# Substitutions in a minibinder against acyl carrier protein

The target was an acyl carrier protein from Pentapetalae, a group of flowering plants; such proteins hold growing fatty acids during their synthesis. Its site was a largely helical surface, with a hydrophobic strip bordered by acidic side chains.

Target sequence: MRQVKAQPETVQKVCDIVRKQLALPAESELTPDTKFSALGADSLDTVEIVMGLEEEFGITVEEDGSQNISTVQEAADLIEKLIQDKSGAS

Starting minibinder, 87 residues: SREAERKLRELERIKARELKRIRKRAKPLSEREEAILRRTGSEEEREEIEEEFAPPYQVLAREMWRVYEAVKEAKERVLRAERERQQ

This is the structural model for those sequences.
Amino acid sequence: MRQVKAQPETVQKVCDIVRKQLALPAESELTPDTKFSALGADSLDTVEIVMGLEEEFGITVEEDGSQNISTVQEAADLIEKLIQDKSGAS
Amino acid sequence: SREAERKLRELERIKARELKRIRKRAKPLSEREEAILRRTGSEEEREEIEEEFAPPYQVLAREMWRVYEAVKEAKERVLRAERERQQ
């Protein structure tokens, strides 16, 4: 059960980072449901994507949590949850 | 500040070097998996091959994660020391 659904702005930023990491064309159509593996990503690409997202959004993703991220939507939803948790703590 | 900037650049260089070493170790593994998958016609067989190759990838992914974490912690220490020096 997910607590937070990502906003379109976050989904877009994730798409941008994924395109950059995987060297995809700037115009490439990324759907939020497309798996990173279908775009040619291996497990190491996924780690680097997650680390890029950590830096972009100022969040910390646990190693176990990163292994459950396989699509843009899943990454964006996790990011929104972590951002919301960080803001709520302040 | 110039010393802190130099340290941060050095940490990025170290990160890049370690990630390159990990990718070099991953390359033969990924090439072998791809060659086998290219010859495999059944989706069931493809899933079995991907599962067989998952453990070695998990080891390398864990190593990559540790490199990022170690460099992140080192950068935070550099920035913390810089803030304390400015107080």
């Amino acid at each position: 059960m997910r607590q937070v659904k990502a906003q379109p702005e976050t989904v877009q930023k994730v798409c941008d980072i994924v395109r950059k990491q995987l060297a995809l064309p700037a115009e490439s159509e990324l759907t939020p449901d497309t798996k990173f593996s279908a775009l040619g990503a291996d497990s190491l690409d996924t780690v680097e994507i997650v680390m890029g997202l950590e830096e972009e959004f100022g969040i910390t993703v646990e190693e176990d949590g990163s292994q459950n991220i396989s699509t843009v939507q899943e990454a964006a939803d996790l990011i929104e949850k972590l951002i919301q948790d960080k803001s709520g703590a302040s | 500040s110039r010393e802190a900037e130099r340290k941060l650049r050095e940490l990025e260089r170290i990160k890049a070097r370690e990630l390159k070493r990990i990718r070099k170790r991953a390359k033969p593994l990924s090439e072998r998996e791809e060659a086998i998958l290219r010859r495999t016609g059944s989706e069931e067989e493809r899933e079995e091959i991907e599962e067989e190759f998952a453990p070695p990838y998990q080891v390398l992914a864990r190593e990559m994660w540790r490199v990022y974490e170690a460099v992140k912690e080192a950068k935070e220490r550099v920035l913390r020391a810089e803030r304390e020096r400015q107080q």

All structures and binding outcomes here were computed, not measured.

Initially, binder helix 2 laid Met64, Trp65 and Tyr68 along the strip, while Arg23 on helix 1 and Lys72 on helix 2 met the acidic borders. Each mutant was compared with the parent sequence, the best design so far, and only improvements were carried forward.

## Tyr68Leu and Glu69Arg

Binder Tyr68 hydrogen-bonded to target Glu48 and lay against Met51, while binder Glu69 sat near the like-charged target Glu54. With leucine and arginine substituted, predicted binding was essentially unchanged. Leu68 touched target Val47, Glu48 and Met51, and Arg69 also met Met51. Relief of repulsion may have offset the missing hydrogen bond.

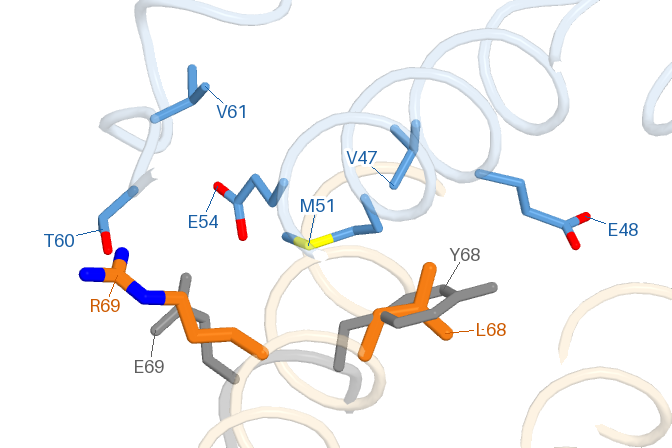
Tyr68Leu and Glu69Arg, with old side chains gray and new ones orange, beside target Val47, Glu48, Met51 and Glu54 in blue. Each close-up shows one of several predicted models, with close polar atoms joined by dashes; the description keeps to bonds found in a majority of the models.

## Leu19Phe and Arg62Phe

Binder Leu19 and Arg62, which grazed target Glu48 and Glu63 respectively, both became phenylalanine. The mutant came out far behind in the prediction, with no reliable placement. Bulky nonpolar rings may have suited these acidic neighbours poorly.

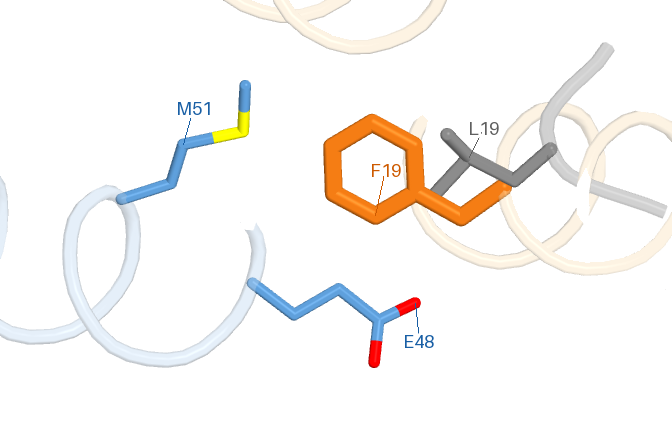
Leu19Phe beside target Glu48 and Met51.

## Ala26Asn, Glu50Arg and Glu69Arg

In the binder, Ala26 brushed target Leu44, Glu50 had no lasting contact, and Glu69 faced target Glu54. Predicted binding was weaker after their substitution. Asn26 hydrogen-bonded to target Asp42 and Arg69 formed a salt bridge with Glu54, but binder Trp65 lost target Val61, Glu62 and Ser66. That packing perhaps mattered more than the polar gains.

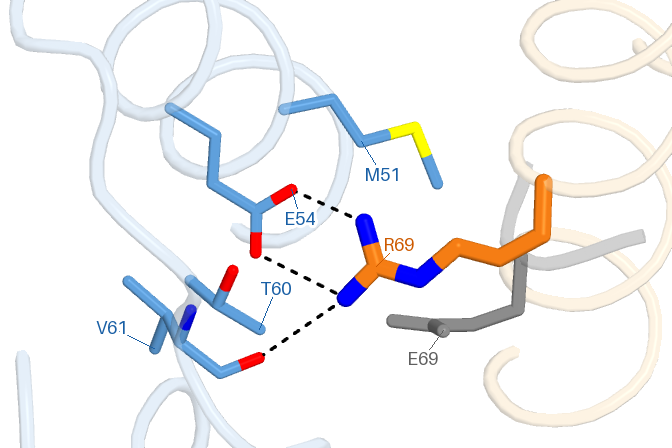
Glu69Arg with target Met51, Glu54, Thr60 and Val61.

## Trp65Met and Lys72Ser

Binder Trp65 covered target Val50, Met51, Val61, Glu62, Glu63 and Ser66; binder Lys72 paired with target Glu54 and hydrogen-bonded to Thr60. Methionine and serine gave much weaker predicted binding and no dependable complex. Losing the broad ring, the charge or both could explain this.

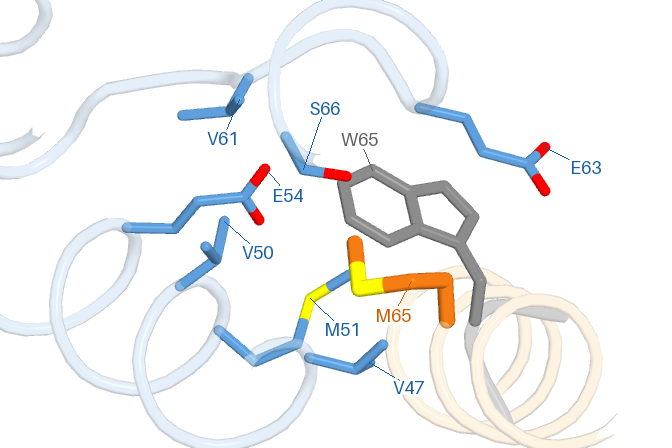
Trp65Met overlaid on the parent's pose, near target Val50, Met51, Val61 and Glu63.

## Lys7Glu, Lys15Leu and Ala26His

On binder helix 1, Lys7 and Lys15 lacked steady contacts, and Ala26 skimmed target Leu44. The prediction put this mutant far behind. Its position was uncertain, but reduced positive charge might have lessened attraction to the acidic site.

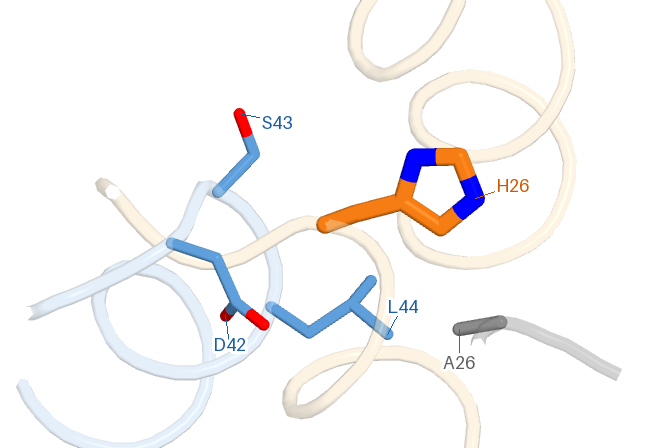
Ala26His overlaid on the parent's pose, near target Asp42, Ser43 and Leu44.

## Leu60Ile and Ala61Leu

Binder Leu60 and Ala61 lightly touched target Leu44, with Ala61 also near Val47. Predicted binding became much weaker with isoleucine and leucine, and no convincing arrangement emerged. Position 61 possibly lacked room for leucine.

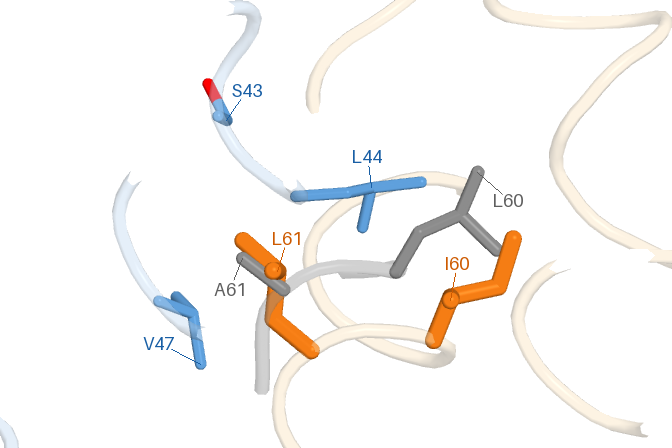
Ala61Leu and Leu60Ile beside target Ser43, Leu44 and Val47.

## Leu60Ile and Lys72Glu

Binder Leu60, at the edge of target Leu44, again became isoleucine, while Lys72, the partner of target Glu54, became glutamate. This pair fell far behind in the prediction and could not be placed reliably. Repulsion from Glu54 was plausible, although Leu60Ile was never tested alone.

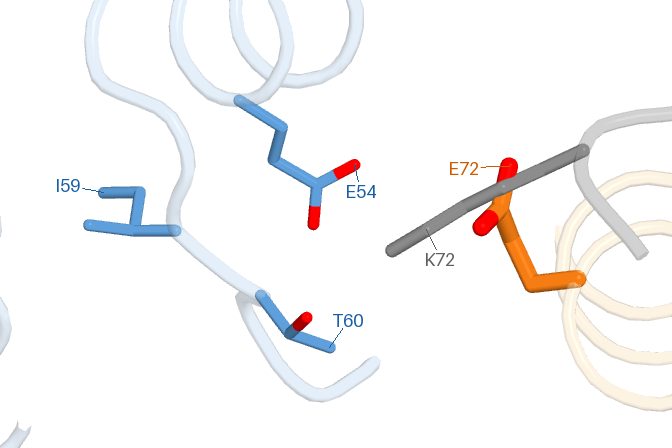
Lys72Glu with target Glu54, Ile59 and Thr60.

## Tyr68Arg and Lys72Arg

Arginine replaced both binder Tyr68, which contacted target Glu48 and Met51, and binder Lys72, which contacted target Glu54 and Thr60. The prediction came out about level. Arg68 retained Met51, formed a salt bridge with Glu54 and hydrogen-bonded to the target Val61 backbone, while Arg72 only grazed Thr60. Position 68 apparently took over the charge pairing.

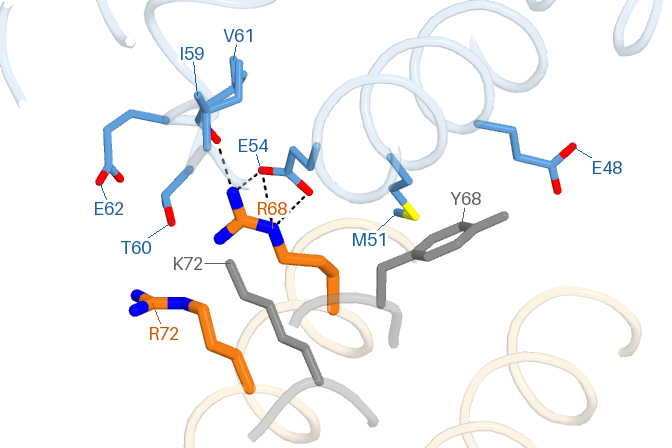
Tyr68Arg and Lys72Arg with target Met51, Glu54, Thr60 and Val61.

## Glu10Gly, Trp65Phe and Tyr68Leu

Binder Glu10 made no steady contact, whereas Trp65 and Tyr68 both leaned on target Met51 and nearby residues. Much weaker binding was predicted for the mutant, whose placement remained unresolved. Since Tyr68Leu had been tolerated alongside Glu69Arg, suspicion fell on the smaller ring at 65 or the helix-loosening glycine.

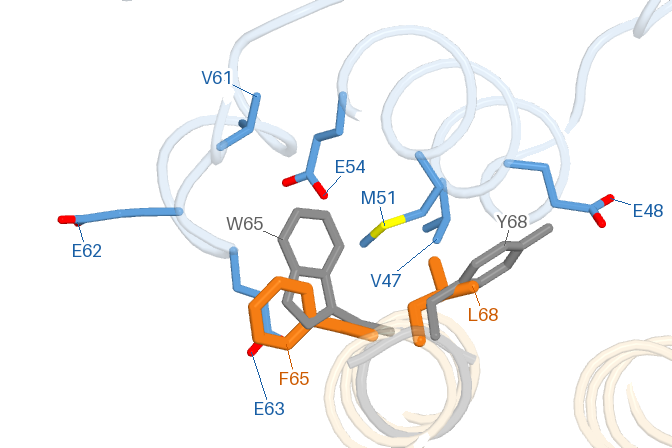
Trp65Phe and Tyr68Leu overlaid on the parent's pose, near target Val47, Glu48, Met51 and Val61.

## Arg23Ile, Arg62Met and Tyr68Asp

Binder Arg23 formed salt bridges with target Asp42, Asp45 and Glu48; binder Arg62 brushed target Glu63, and Tyr68 hydrogen-bonded to Glu48. The mutant trailed far behind in the prediction, without a credible complex. Removing two positive charges and adding a negative one probably disfavoured this acidic surface.

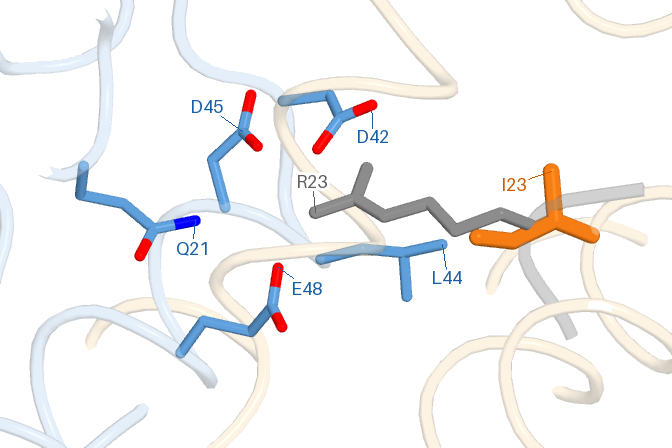
Arg23Ile overlaid on the parent's pose, near target Asp42, Leu44, Asp45 and Glu48.

## Ala4Val, Tyr57His and Met64Leu

In the binder, Ala4 had no stable contact, Tyr57 skimmed target Asp42, Ser43 and Leu44, and Met64 rested on target Leu44, Val47 and Glu48. Predicted binding was stronger, and this mutant became the parent sequence. Leu64 kept Leu44 and Val47, His57 grazed Ser43, and binder Leu19 and Ile22 settled against target Glu48 and Leu44 respectively. The less flexible leucine may have fitted the strip better, though its contribution was not isolated.

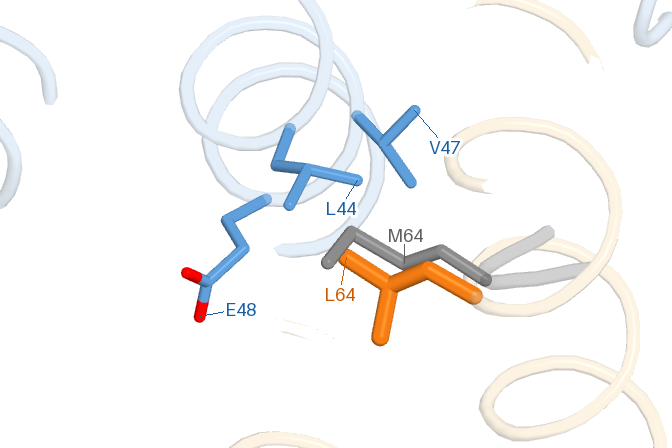
Met64Leu with target Leu44, Val47 and Glu48.

## Leu19Lys and Pro56Leu

Binder Leu19 now lay against target Glu48, while binder Pro56 had no regular partner. With lysine and leucine there, the mutant came out ahead in the prediction and became the parent sequence. Lys19 formed a salt bridge with Glu48, which binder Leu64 now also touched; Leu56 made no steady contact. Charge pairing probably helped, and removing proline may have steadied helix 2.

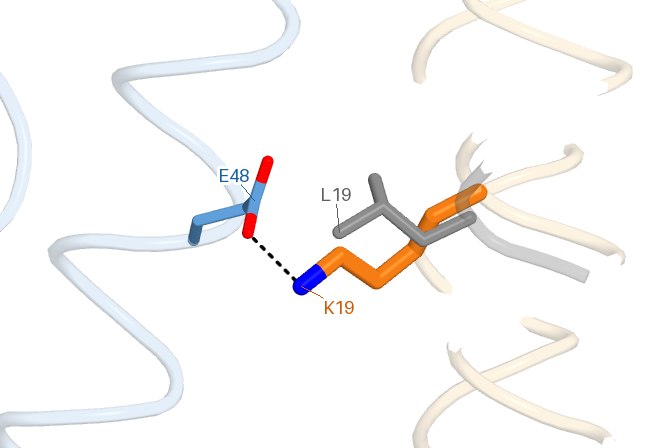
Leu19Lys beside target Glu48.

## Leu64Asp and Lys72Leu

Binder Leu64 sat on target Leu44, Val47 and Glu48, whereas binder Lys72 by now scarcely reached target Glu54. Their substitution made predicted binding far weaker, leaving no trustworthy geometry. Aspartate was likely costly between hydrophobic side chains and another carboxylate.

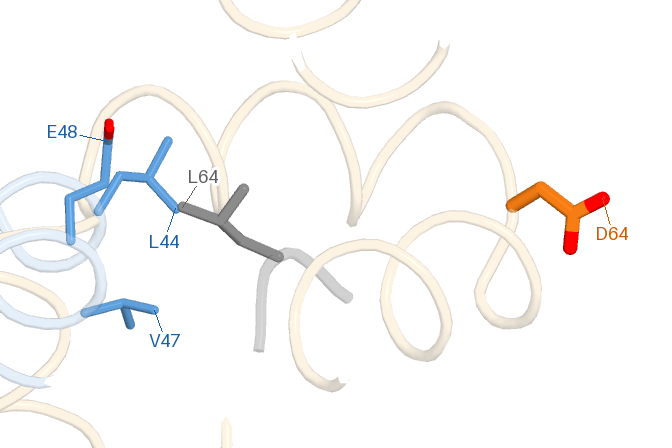
Leu64Asp overlaid on the parent's pose, near target Leu44, Val47 and Glu48.

## Arg23Val, Ala61Val and Arg66His

In the binder, Arg23 engaged target Asp42, Asp45 and Glu48, Ala61 bordered the strip, and Arg66 had no persistent contact. The prediction placed the mutant far behind. Val23 merely brushed target Leu44, Val61 met target Ser43 and Val47, and His66 grazed target Glu63. The lost salt bridges probably outweighed the added packing.

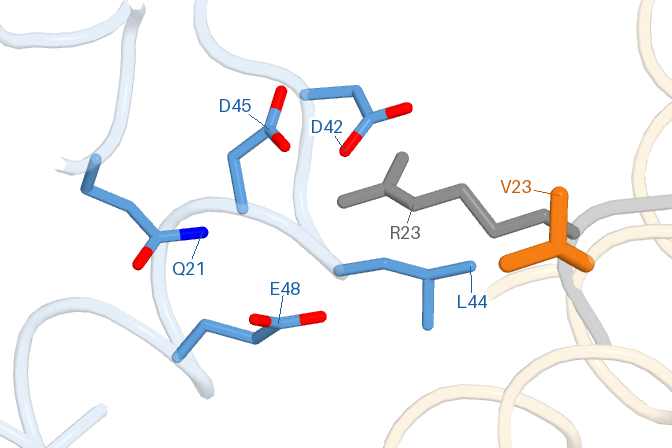
Arg23Val with target Asp42, Leu44, Asp45 and Glu48.

## Lys19Ala, Arg23Val and Arg66Leu

Binder Lys19 and Arg23 shared target Glu48, with Arg23 also reaching Asp42 and Asp45; binder Arg66 lacked a steady partner. Making all three nonpolar left predicted binding much weaker and the complex ill-defined. Helix 1 had presumably lost its electrostatic anchor.

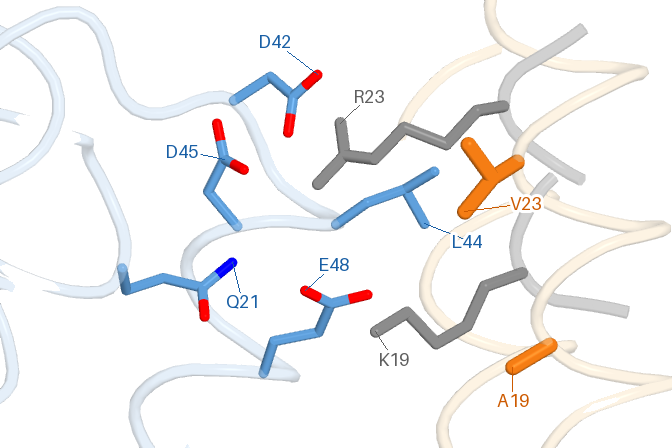
Arg23Val and Lys19Ala with target Asp42, Leu44, Asp45 and Glu48.

## Ala26Gly, Leu64Phe and Arg66Gln

In the binder, Ala26 just reached target Leu44, Leu64 covered target Leu44, Val47 and Glu48, and Arg66 had no consistent contact. This mutant came out far behind in the prediction, with no settled placement. Phenylalanine may have crowded the strip, or glycine may have loosened helix 1.

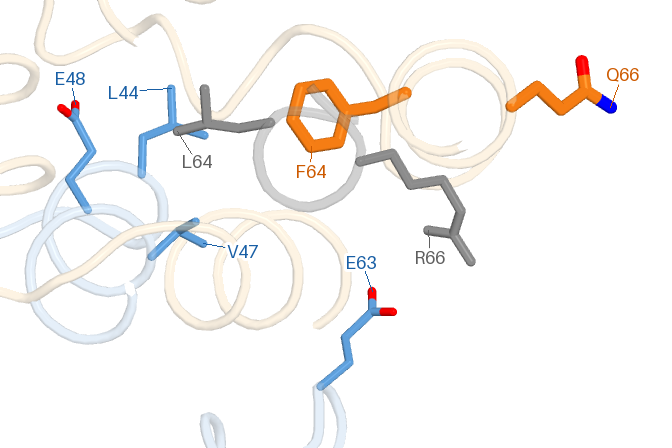
Leu64Phe and Arg66Gln overlaid on the parent's pose, near target Leu44, Val47, Glu48 and Glu63.

## Lys19His, Arg23Met and Tyr68Ile

Binder Lys19, Arg23 and Tyr68 all made polar contacts with target Glu48. Weaker binding was predicted after their replacement. His19 hydrogen-bonded to Glu48, Met23 lay against target Leu44 and Glu48, and Ile68 retained target Met51. These contacts apparently could not make up for the lost salt bridges.

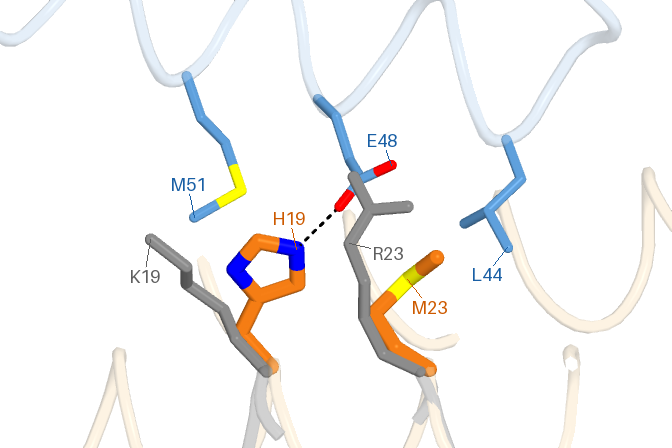
Arg23Met and Lys19His near target Leu44, Glu48 and Met51, with the parent overlaid on the mutant's pose.

## The resulting design

The best design carried Ala4Val, Leu19Lys, Pro56Leu, Tyr57His and Met64Leu. Its predicted binding was much stronger than the starting design's, and its interface was modelled with confidence.

Final sequence: SREVERKLRELERIKAREKKRIRKRAKPLSEREEAILRRTGSEEEREEIEEEFAPLHQVLARELWRVYEAVKEAKERVLRAERERQQ

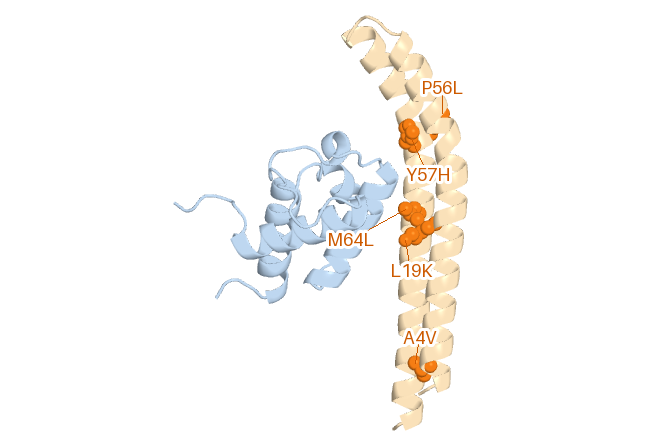
The final complex, with the target pale blue, the binder pale orange and substituted side chains as orange spheres.

## What this target wants from a binder

The predictions favoured a hydrophobic centre flanked by positive charge. At the centre, binder Leu64 offered a medium-sized aliphatic side chain to target Leu44 and Val47, supported by binder Ile22, while Trp65 spread a broad ring over target Val47, Val50, Met51 and the stretch around Val61. Binder Tyr68 contacted target Glu48 and Met51, though leucine or arginine was tolerated there in particular combinations. On the flanks, binder Arg23 paired with target Asp42, Asp45 and Glu48, binder Lys19 with Glu48, and binder Arg62 with target Glu63.

The predictions disfavoured mutants that removed positive charge at binder positions 23, 62 or 72, shrank Trp65, put aspartate at 64 or 68 or phenylalanine at 19 or 64, or replaced alanine at 26 or 61. Because substitutions always came in groups, each of these preferences remained an inference.